Substitutions in a minibinder against HypA

The target is hydrogenase maturation factor HypA from unclassified Elusimicrobiota.

Target sequence: MHELSMAHELFEVITQNAEKNGLTKISKITIKLGKASGIEKDFLRHSLVEHIFPGTIAENAELVFIPEGIILKCRNCGQTITDETSSKCPNCGKEQFDIVSGKDVFVESIEEK

Starting binder, 63 residues: QPRKIDVGEYARMMRMALRMFEKMSEEEQRAFIRIFLQSGDEDARYIGRFLLRLLRRRLRENQ

Predicted starting complex, target first:
């Protein structure tokens, strides 16, 4: 399942950084969720809470999901585009874009109280 | 004492490494892993260990 595989990757970041910083319990985890990631928030939350966190330092952690919007950049002229309703660059008219924001899901921060 | 650890930079590096890794042949993946495991940077070594675990899991699942 795509969300379960993603959950394992996120947990790796969580545990490595908790260990590195000497944390023994995590109270809050903030995750950036890109709108173009293809990841369903509720399924990811379920995977983490039900399948991964039990018995770990993250077991009772609050999960906060922050959506990250889609930002495109025209390959031809470099124009930044945040309006996803057009198929053409408003500056040069070309149709080749790179996604520069909103593709990823990643851990932004972890907290211990 | 409350502690907040900003892990965003590390997380973005991990995601970039994973995106590159997924596009590689198995031979390229093994070479990529060795580069990370042999790095002087501790965060890079952690990423390398994760990529190695991921590769090993996938190989077991294909058996």
């Amino acid at each position: 399942m795509h969300e379960l595989s993603m959950a394992h990757e996120l947990f790796e970041v969580i545990t490595q950084n908790a260990e590195k910083n000497g944390l023994t319990k995590i109270s809050k985890i903030t995750i950036k969720l890109g709108k173009a990631s293809g990841i369903e928030k509720d399924f990811l939350r379920h995977s983490l809470v039900e399948h991964i966190f039990p018995g770990t330092i993250a077991e009772n952690a609050e999960l906060v999901f922050i959506p990250e919007g889609i930002i495109l950049k025209c390959r031809n002229c470099g124009q930044t585009i945040t309006d996803e309703t057009s198929s053409k660059c408003p500056n040069c008219g070309k149709e080749q874009f790179d996604i520069v924001s909103g593709k990823d899901v990643f851990v932004e921060s972890i907290e211990e109280k | 004492q409350p502690r907040k650890i900003d892990v965003g930079e590390y997380a973005r590096m991990m995601r970039m490494a994973l995106r590159m890794f997924e596009k590689m042949s198995e031979e390229e993946q093994r070479a990529f892993i060795r580069i990370f495991l042999q790095s002087g940077d501790e965060d890079a070594r952690y990423i390398g260990r994760f990529l190695l675990r991921l590769l090993r899991r996938r190989l077991r699942e294909n058996q």

All structures and outcomes here are computed rather than measured, with each effect drawn from a comparison of predicted interfaces.

1. Problem: Does p.Lys4Arg give the binder better predicted affinity than its parent, the best design so far? Solution: No, about equal affinity. On the binder's strand, either side chain lies against target Ser109 and Glu111. Both are long and positive, so the exchange alters little. The starting design remains the parent.

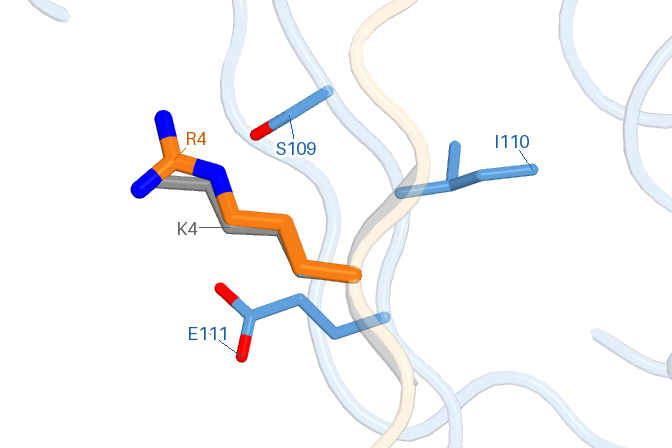
The site of p.Lys4Arg with target Ser109, Ile110 and Glu111, showing the old side chain in gray, the new one in orange and target residues in blue. Dashes in these pictures mark polar contacts in a single prediction; the discussion ignores those that don't recur across predictions.

2. Problem: How does p.Ile5Pro change predicted affinity? Solution: It probably lowers it greatly. Binder Ile5 rests on target Asn21 and Ile110 and pairs its backbone with Ile110. The mutant cannot be placed reliably on the target. Proline lacks an amide hydrogen and fits strands poorly, so it likely disrupts the pairing. The parent stays.

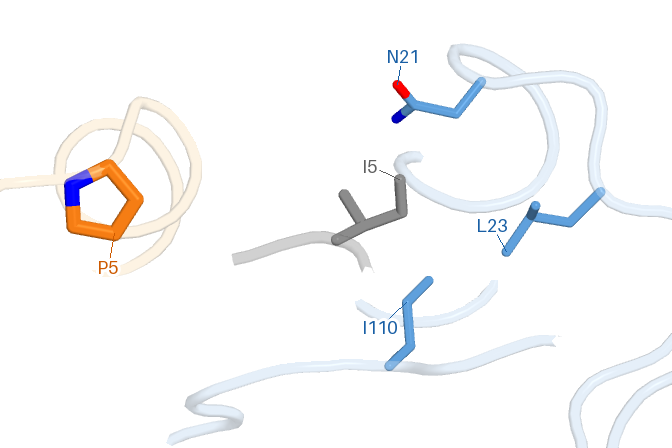
The p.Ile5Pro mutant laid onto the parent's pose, near target Asn21, Leu23 and Ile110.

3. Problem: Does p.Leu18Gly compromise recognition of the target? Solution: Yes, predicted recognition suffers. Leu18, in the binder's first helix, leans on target Glu9, whereas glycine makes no lasting contact. Binder Tyr10 now reaches target Asn17, and binder Arg57 reaches His8 and Glu12, but these gains apparently cannot offset the missing side chain or a more flexible helix. The substitution is dropped.

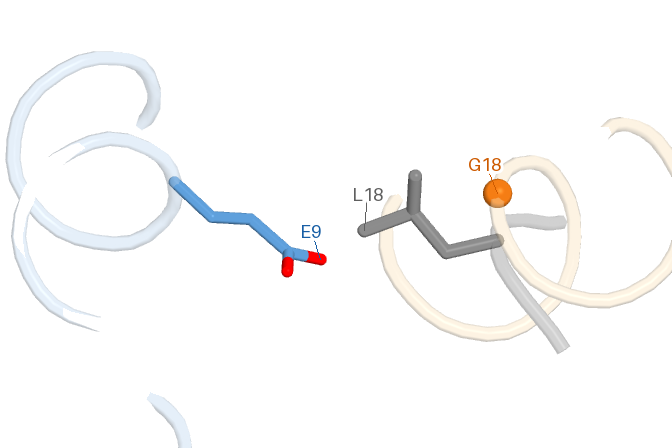
Binder p.Leu18Gly beside target Glu9.

4. Problem: Does p.Val7Met make the binder bind better? Solution: No, it is predicted to bind worse. Binder Val7, in the loop after the strand, nestles between the target's helix (Val13, Asn17) and strand (Val107, Glu108, Ser109), with backbone hydrogen bonding to Glu108. Methionine yields no dependable binding arrangement, perhaps because it is too long for this space. Valine stays.

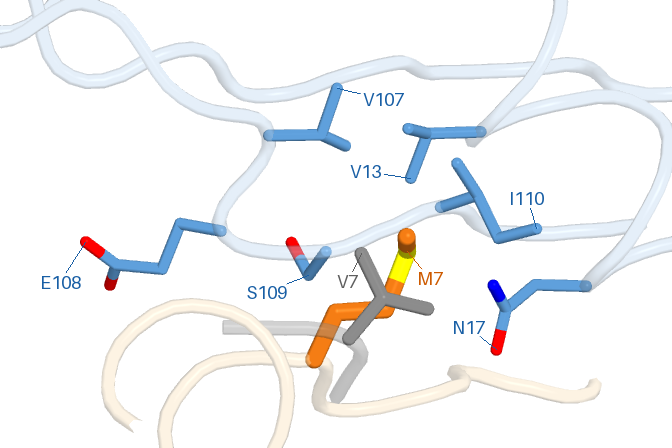
Binder p.Val7Met among target Val13, Asn17 and Val107 to Ile110.

5. Problem: Can you tell whether p.Val7Ile improves or worsens predicted binding? Solution: It worsens it. Isoleucine keeps the backbone bond and touches target Asn17 and Val107, but no longer packs against Val13, Glu108 or Ser109. Binder Tyr10 gains target Asn17, while binder Phe50 loses Glu9. Even one extra carbon seems to crowd the site, and the parent is unchanged.

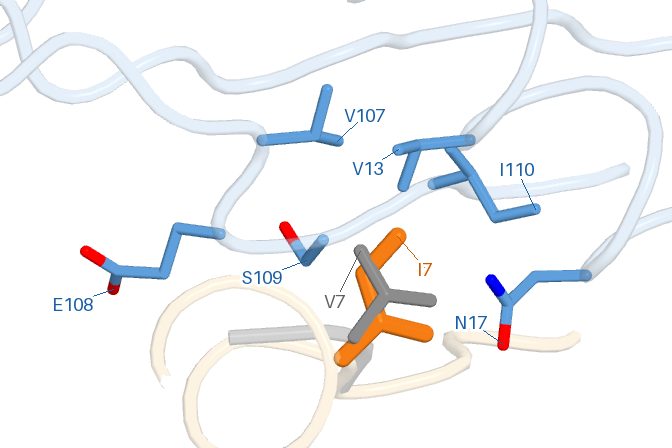
Binder p.Val7Ile among target Val13, Asn17 and Val107 to Ile110.

6. Problem: Does p.Phe50Asn improve binding, or is it a liability? Solution: It is a predicted liability. Phe50, in the binder's third helix, covers target Glu9 and Glu12. Asparagine gives this up for a hydrogen bond to target Gln16, and a small polar group appears to be a poor trade for a broad ring. The mutant is set aside.

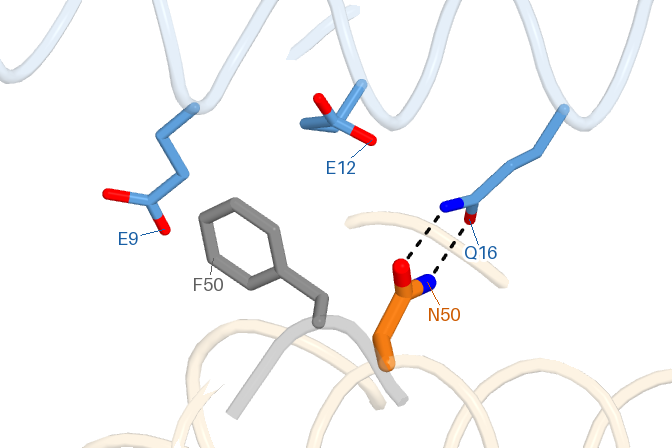
Binder p.Phe50Asn facing target Glu9, Glu12 and Gln16.

7. Problem: Does p.Phe50Tyr give better predicted affinity than the parent has? Solution: Yes, better affinity. Tyrosine keeps a ring against target Glu12, though the contact with Glu9 goes. Its hydroxyl may suit this polar surface, but no new bond appears to explain the gain. This mutant becomes the parent.

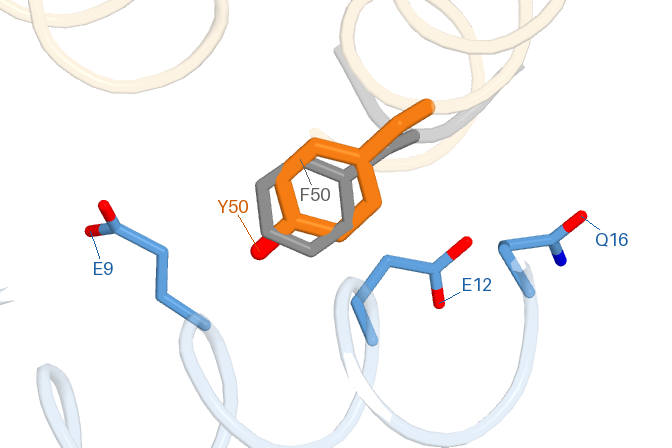
Binder p.Phe50Tyr facing target Glu9, Glu12 and Gln16.

8. Problem: How does p.Leu18Gln change predicted affinity? Solution: It probably lowers it. Glutamine only grazes target Glu9, where leucine sits firmly, and binder Arg15 also stops packing against Glu9. Together with the glycine result, this suggests that position 18 needs nonpolar bulk, which can lie along a glutamate's carbon stem. Leucine stays.

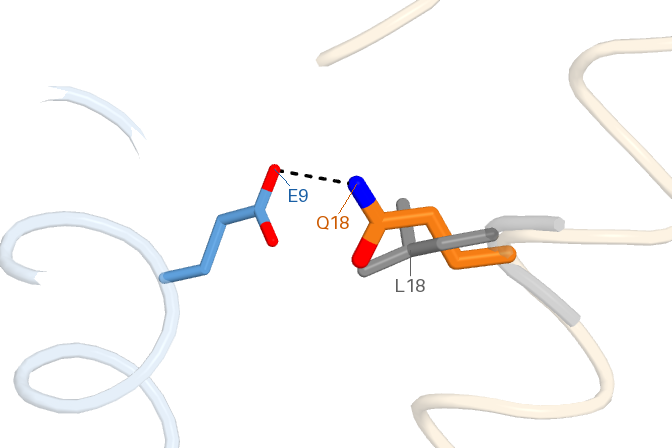
Binder p.Leu18Gln beside target Glu9.

9. Problem: Does p.Lys4Arg compromise recognition now that the parent carries Tyr50? Solution: No, predicted recognition is essentially unaffected. Arginine again takes over lysine's contacts with target Ser109 and Glu111, and its larger charged group finds no new partner. The parent keeps lysine.

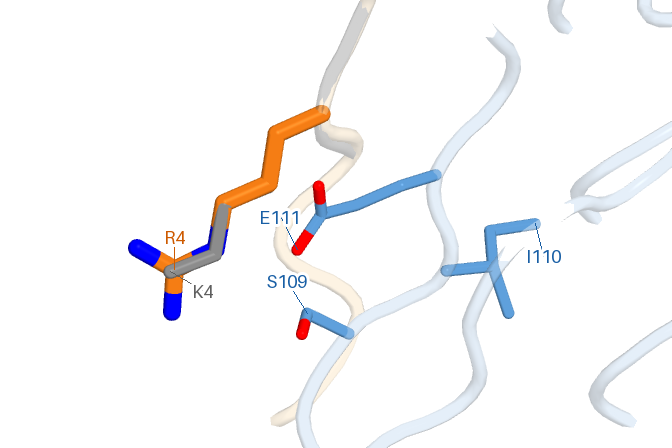
Binder p.Lys4Arg, in the Tyr50 parent, alongside target Ser109, Ile110 and Glu111.

10. Problem: Does p.Arg53Lys make the binder bind better? Solution: No, predicted binding stays about the same. Arg53, in the binder's third helix, forms a salt bridge with target Glu12, which the shorter lysine hardly reaches. Either the bridge contributes little or a nearby positive charge is enough. The substitution is not carried forward.

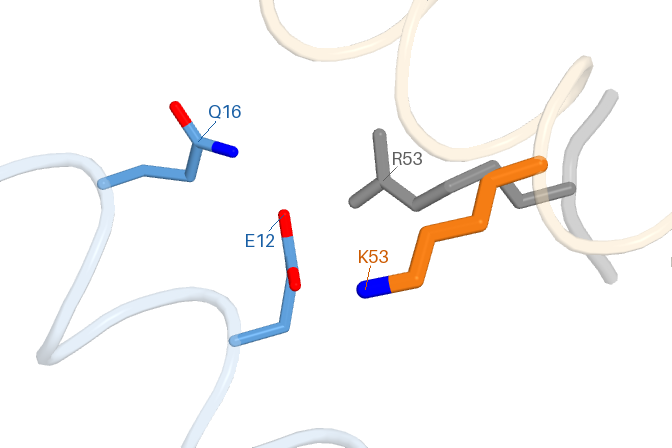
Binder p.Arg53Lys near target Glu12 and Gln16.

11. Problem: Can you tell whether p.Arg19Met improves or worsens predicted binding? Solution: Neither; it looks neutral. Arg19, in the binder's first helix, pairs with target Asp104 but also presses against the like-charged Lys103. Methionine holds on to neither, while binder Tyr10 picks up target Asn17. Losing an attraction and a repulsion together may roughly cancel out. The parent stands.

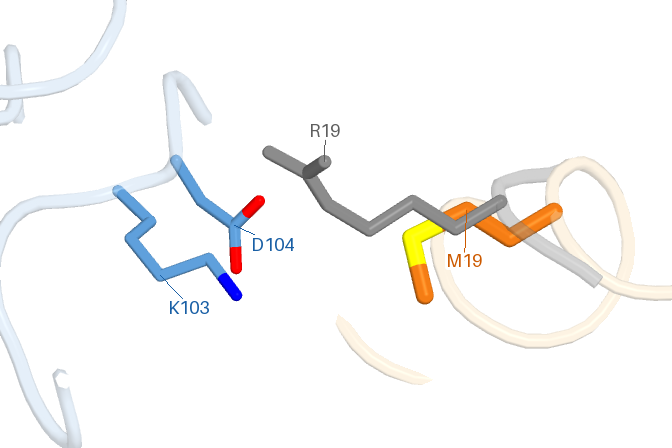
Binder p.Arg19Met near target Lys103 and Asp104.

12. Problem: Does p.Ala11Leu improve binding, or is it a liability? Solution: It is predicted to be a severe liability. Ala11, in the binder's first helix, sets its methyl group against target Phe106. With leucine, no trustworthy complex emerges. The helix probably lies too close to the target here to admit a large side chain. Alanine stays.

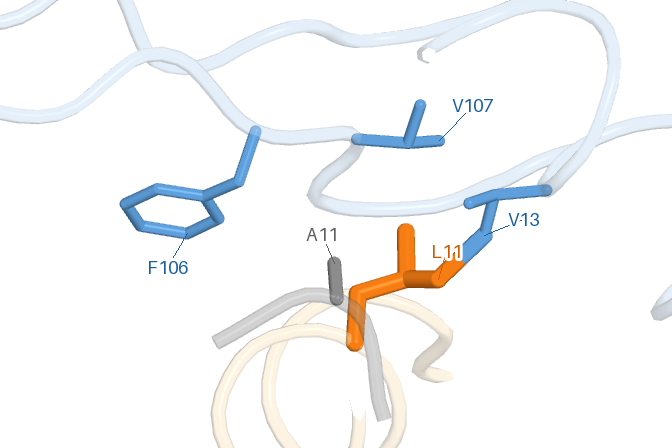
Binder p.Ala11Leu next to target Val13, Phe106 and Val107.

13. Problem: Does p.Tyr46Arg give better predicted affinity than the parent has? Solution: Yes, better affinity. Tyr46, in the binder's third helix, simply rests on target Gln16. Arginine keeps that contact, hydrogen bonds to Gln16, lies along target Lys20 and forms a salt bridge with Glu19. Binder Tyr10 also meets target Asn17. Arginine's reach and charge seem well matched to this polar helix face. The new parent carries Arg46 and Tyr50.

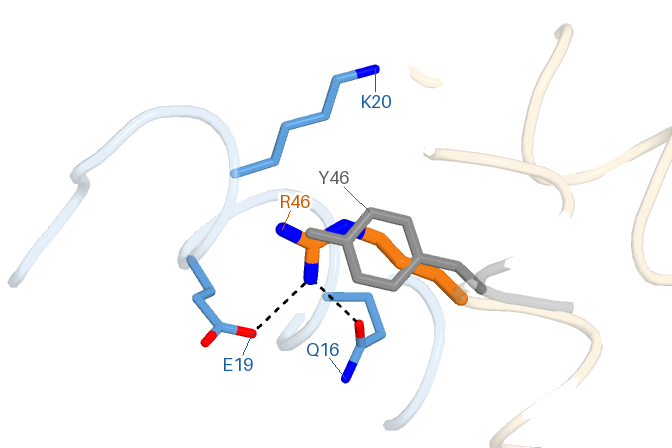
Binder p.Tyr46Arg facing target Gln16, Glu19 and Lys20.

14. Problem: How does p.Ile5Val change predicted affinity? Solution: It probably lowers it. Valine preserves the backbone pairing with target Ile110 and the contact with Asn21, but no longer packs against Ile110. Binder Arg46 also slips off target Lys20. Strand pairing alone seems insufficient without isoleucine's extra nonpolar reach. The substitution is dropped.

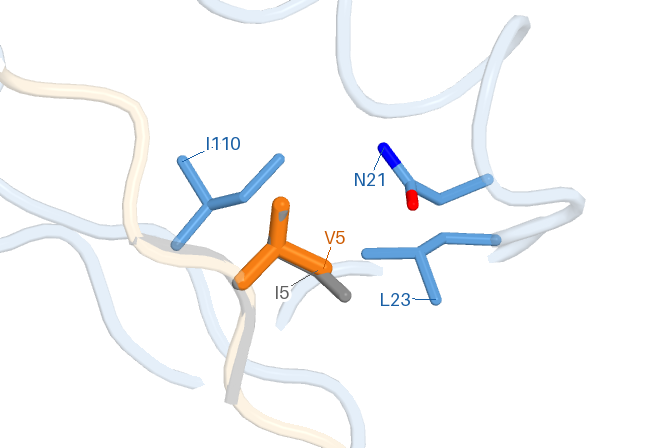
Binder p.Ile5Val near target Asn21, Leu23 and Ile110.

15. Problem: Does p.Arg12Phe compromise recognition of the target? Solution: Yes, predicted recognition is badly compromised. Arg12, in the binder's first helix, lies on target Phe106, close to the like-charged Lys32. Phenylalanine removes that repulsion, and binder Arg19 no longer sits near target Lys103, but the ring finds no stable contact. Arginine's flexible chain may fit Phe106 better, and its charge may suit the nearby target Glu108. Arginine stays.

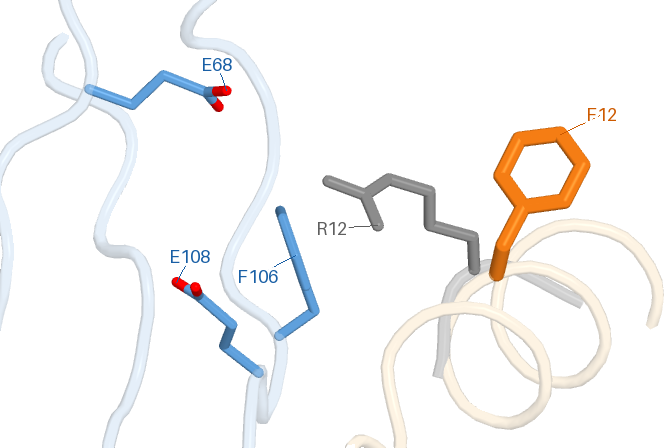
Binder p.Arg12Phe near target Glu68, Phe106 and Glu108.

16. Problem: Does p.Arg19Pro make the binder bind better? Solution: No, it is predicted to bind far worse. The parent's Arg19 bridges to target Asp104 beside Lys103, while the mutant has no credible placement. Since methionine gives up that bridge without evident cost, the likelier cause is proline distorting the binder's helix. The parent is retained.

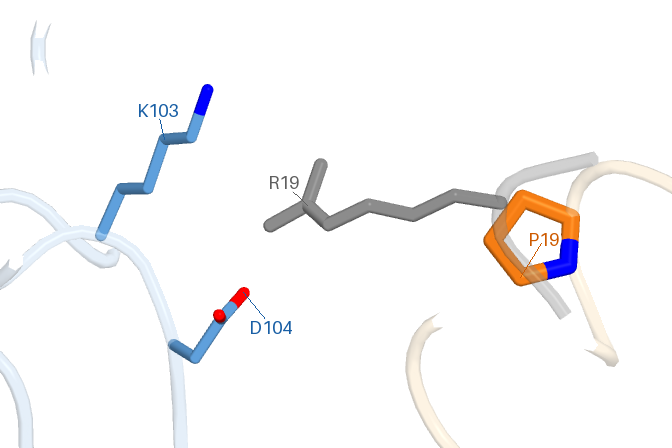
Binder p.Arg19Pro near target Lys103 and Asp104.

17. Problem: Can you tell whether p.Ala11Ser improves or worsens predicted binding? Solution: Neither; it looks neutral. Serine keeps alanine's contact with target Phe106, adds Val13 and Val107, and hydrogen bonds to the Val107 backbone. Binder Val7 shifts its packing from target Glu108 to Ser109, and binder Arg46 loses target Lys20. A small residue seems to fit, though the cost of burying a hydroxyl may offset its bond. The parent keeps alanine.

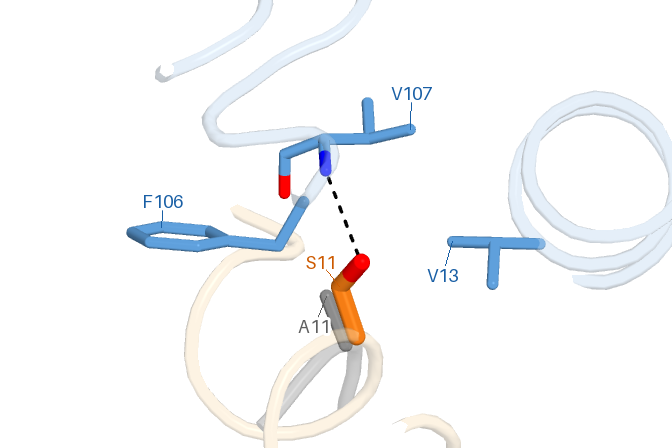
Binder p.Ala11Ser next to target Val13, Phe106 and Val107.

18. Problem: Does p.Gly8Leu improve binding, or is it a liability? Solution: It improves predicted binding. Gly8, at the start of the binder's first helix, offers only backbone hydrogen bonding to target Glu108. Leucine preserves this and settles against target Phe106, which binder Arg15 now also touches. Covering more of that ring, and perhaps steadying the helix, would account for the gain. The substitution is kept.

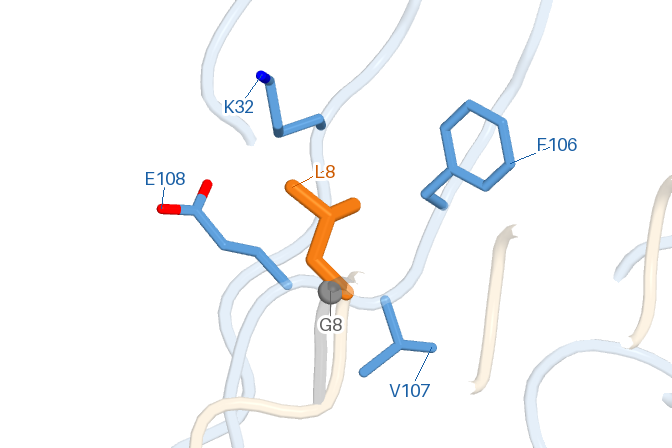
Binder p.Gly8Leu near target Lys32, Phe106, Val107 and Glu108.

The best design is p.Gly8Leu/p.Tyr46Arg/p.Phe50Tyr, whose interface is confidently modelled and whose predicted binding is far better than that of the starting binder.

Final sequence: QPRKIDVLEYARMMRMALRMFEKMSEEEQRAFIRIFLQSGDEDARRIGRYLLRLLRRRLRENQ

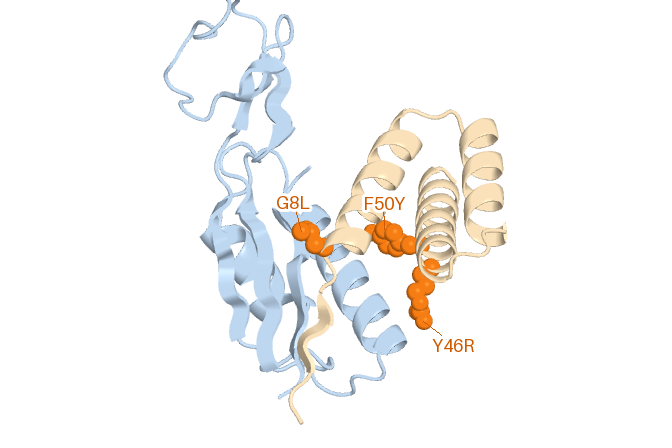
The whole final complex, with the target in pale blue, the binder in pale orange and the substituted side chains Leu8, Arg46 and Tyr50 as orange spheres.

Against HypA, the predictions favor a binder that pairs its backbone with target Glu108, Ile110 and Glu112 and fits closely beside that strand. This calls for isoleucine at binder position 5, valine at 7 and a small residue, alanine or serine, at 11. Target Phe106 is best covered by binder Leu8 and Arg12, joined by Arg15, which also forms salt bridges with target Glu9 and Asp104.

Along the target's helix, the predictions favor nonpolar Leu18 against Glu9, aromatic Tyr50 against Glu12, and long, positive Arg46 reaching Gln16, Glu19 and Lys20. Binder positions 4, 19 and 53 look more forgiving, accepting arginine, methionine and lysine respectively.

The changes to avoid, as modelled, are proline at binder positions 5 or 19, extra bulk at 7 or 11, phenylalanine at 12, and smaller or more polar replacements that give up the packing at 5, 18 or 50.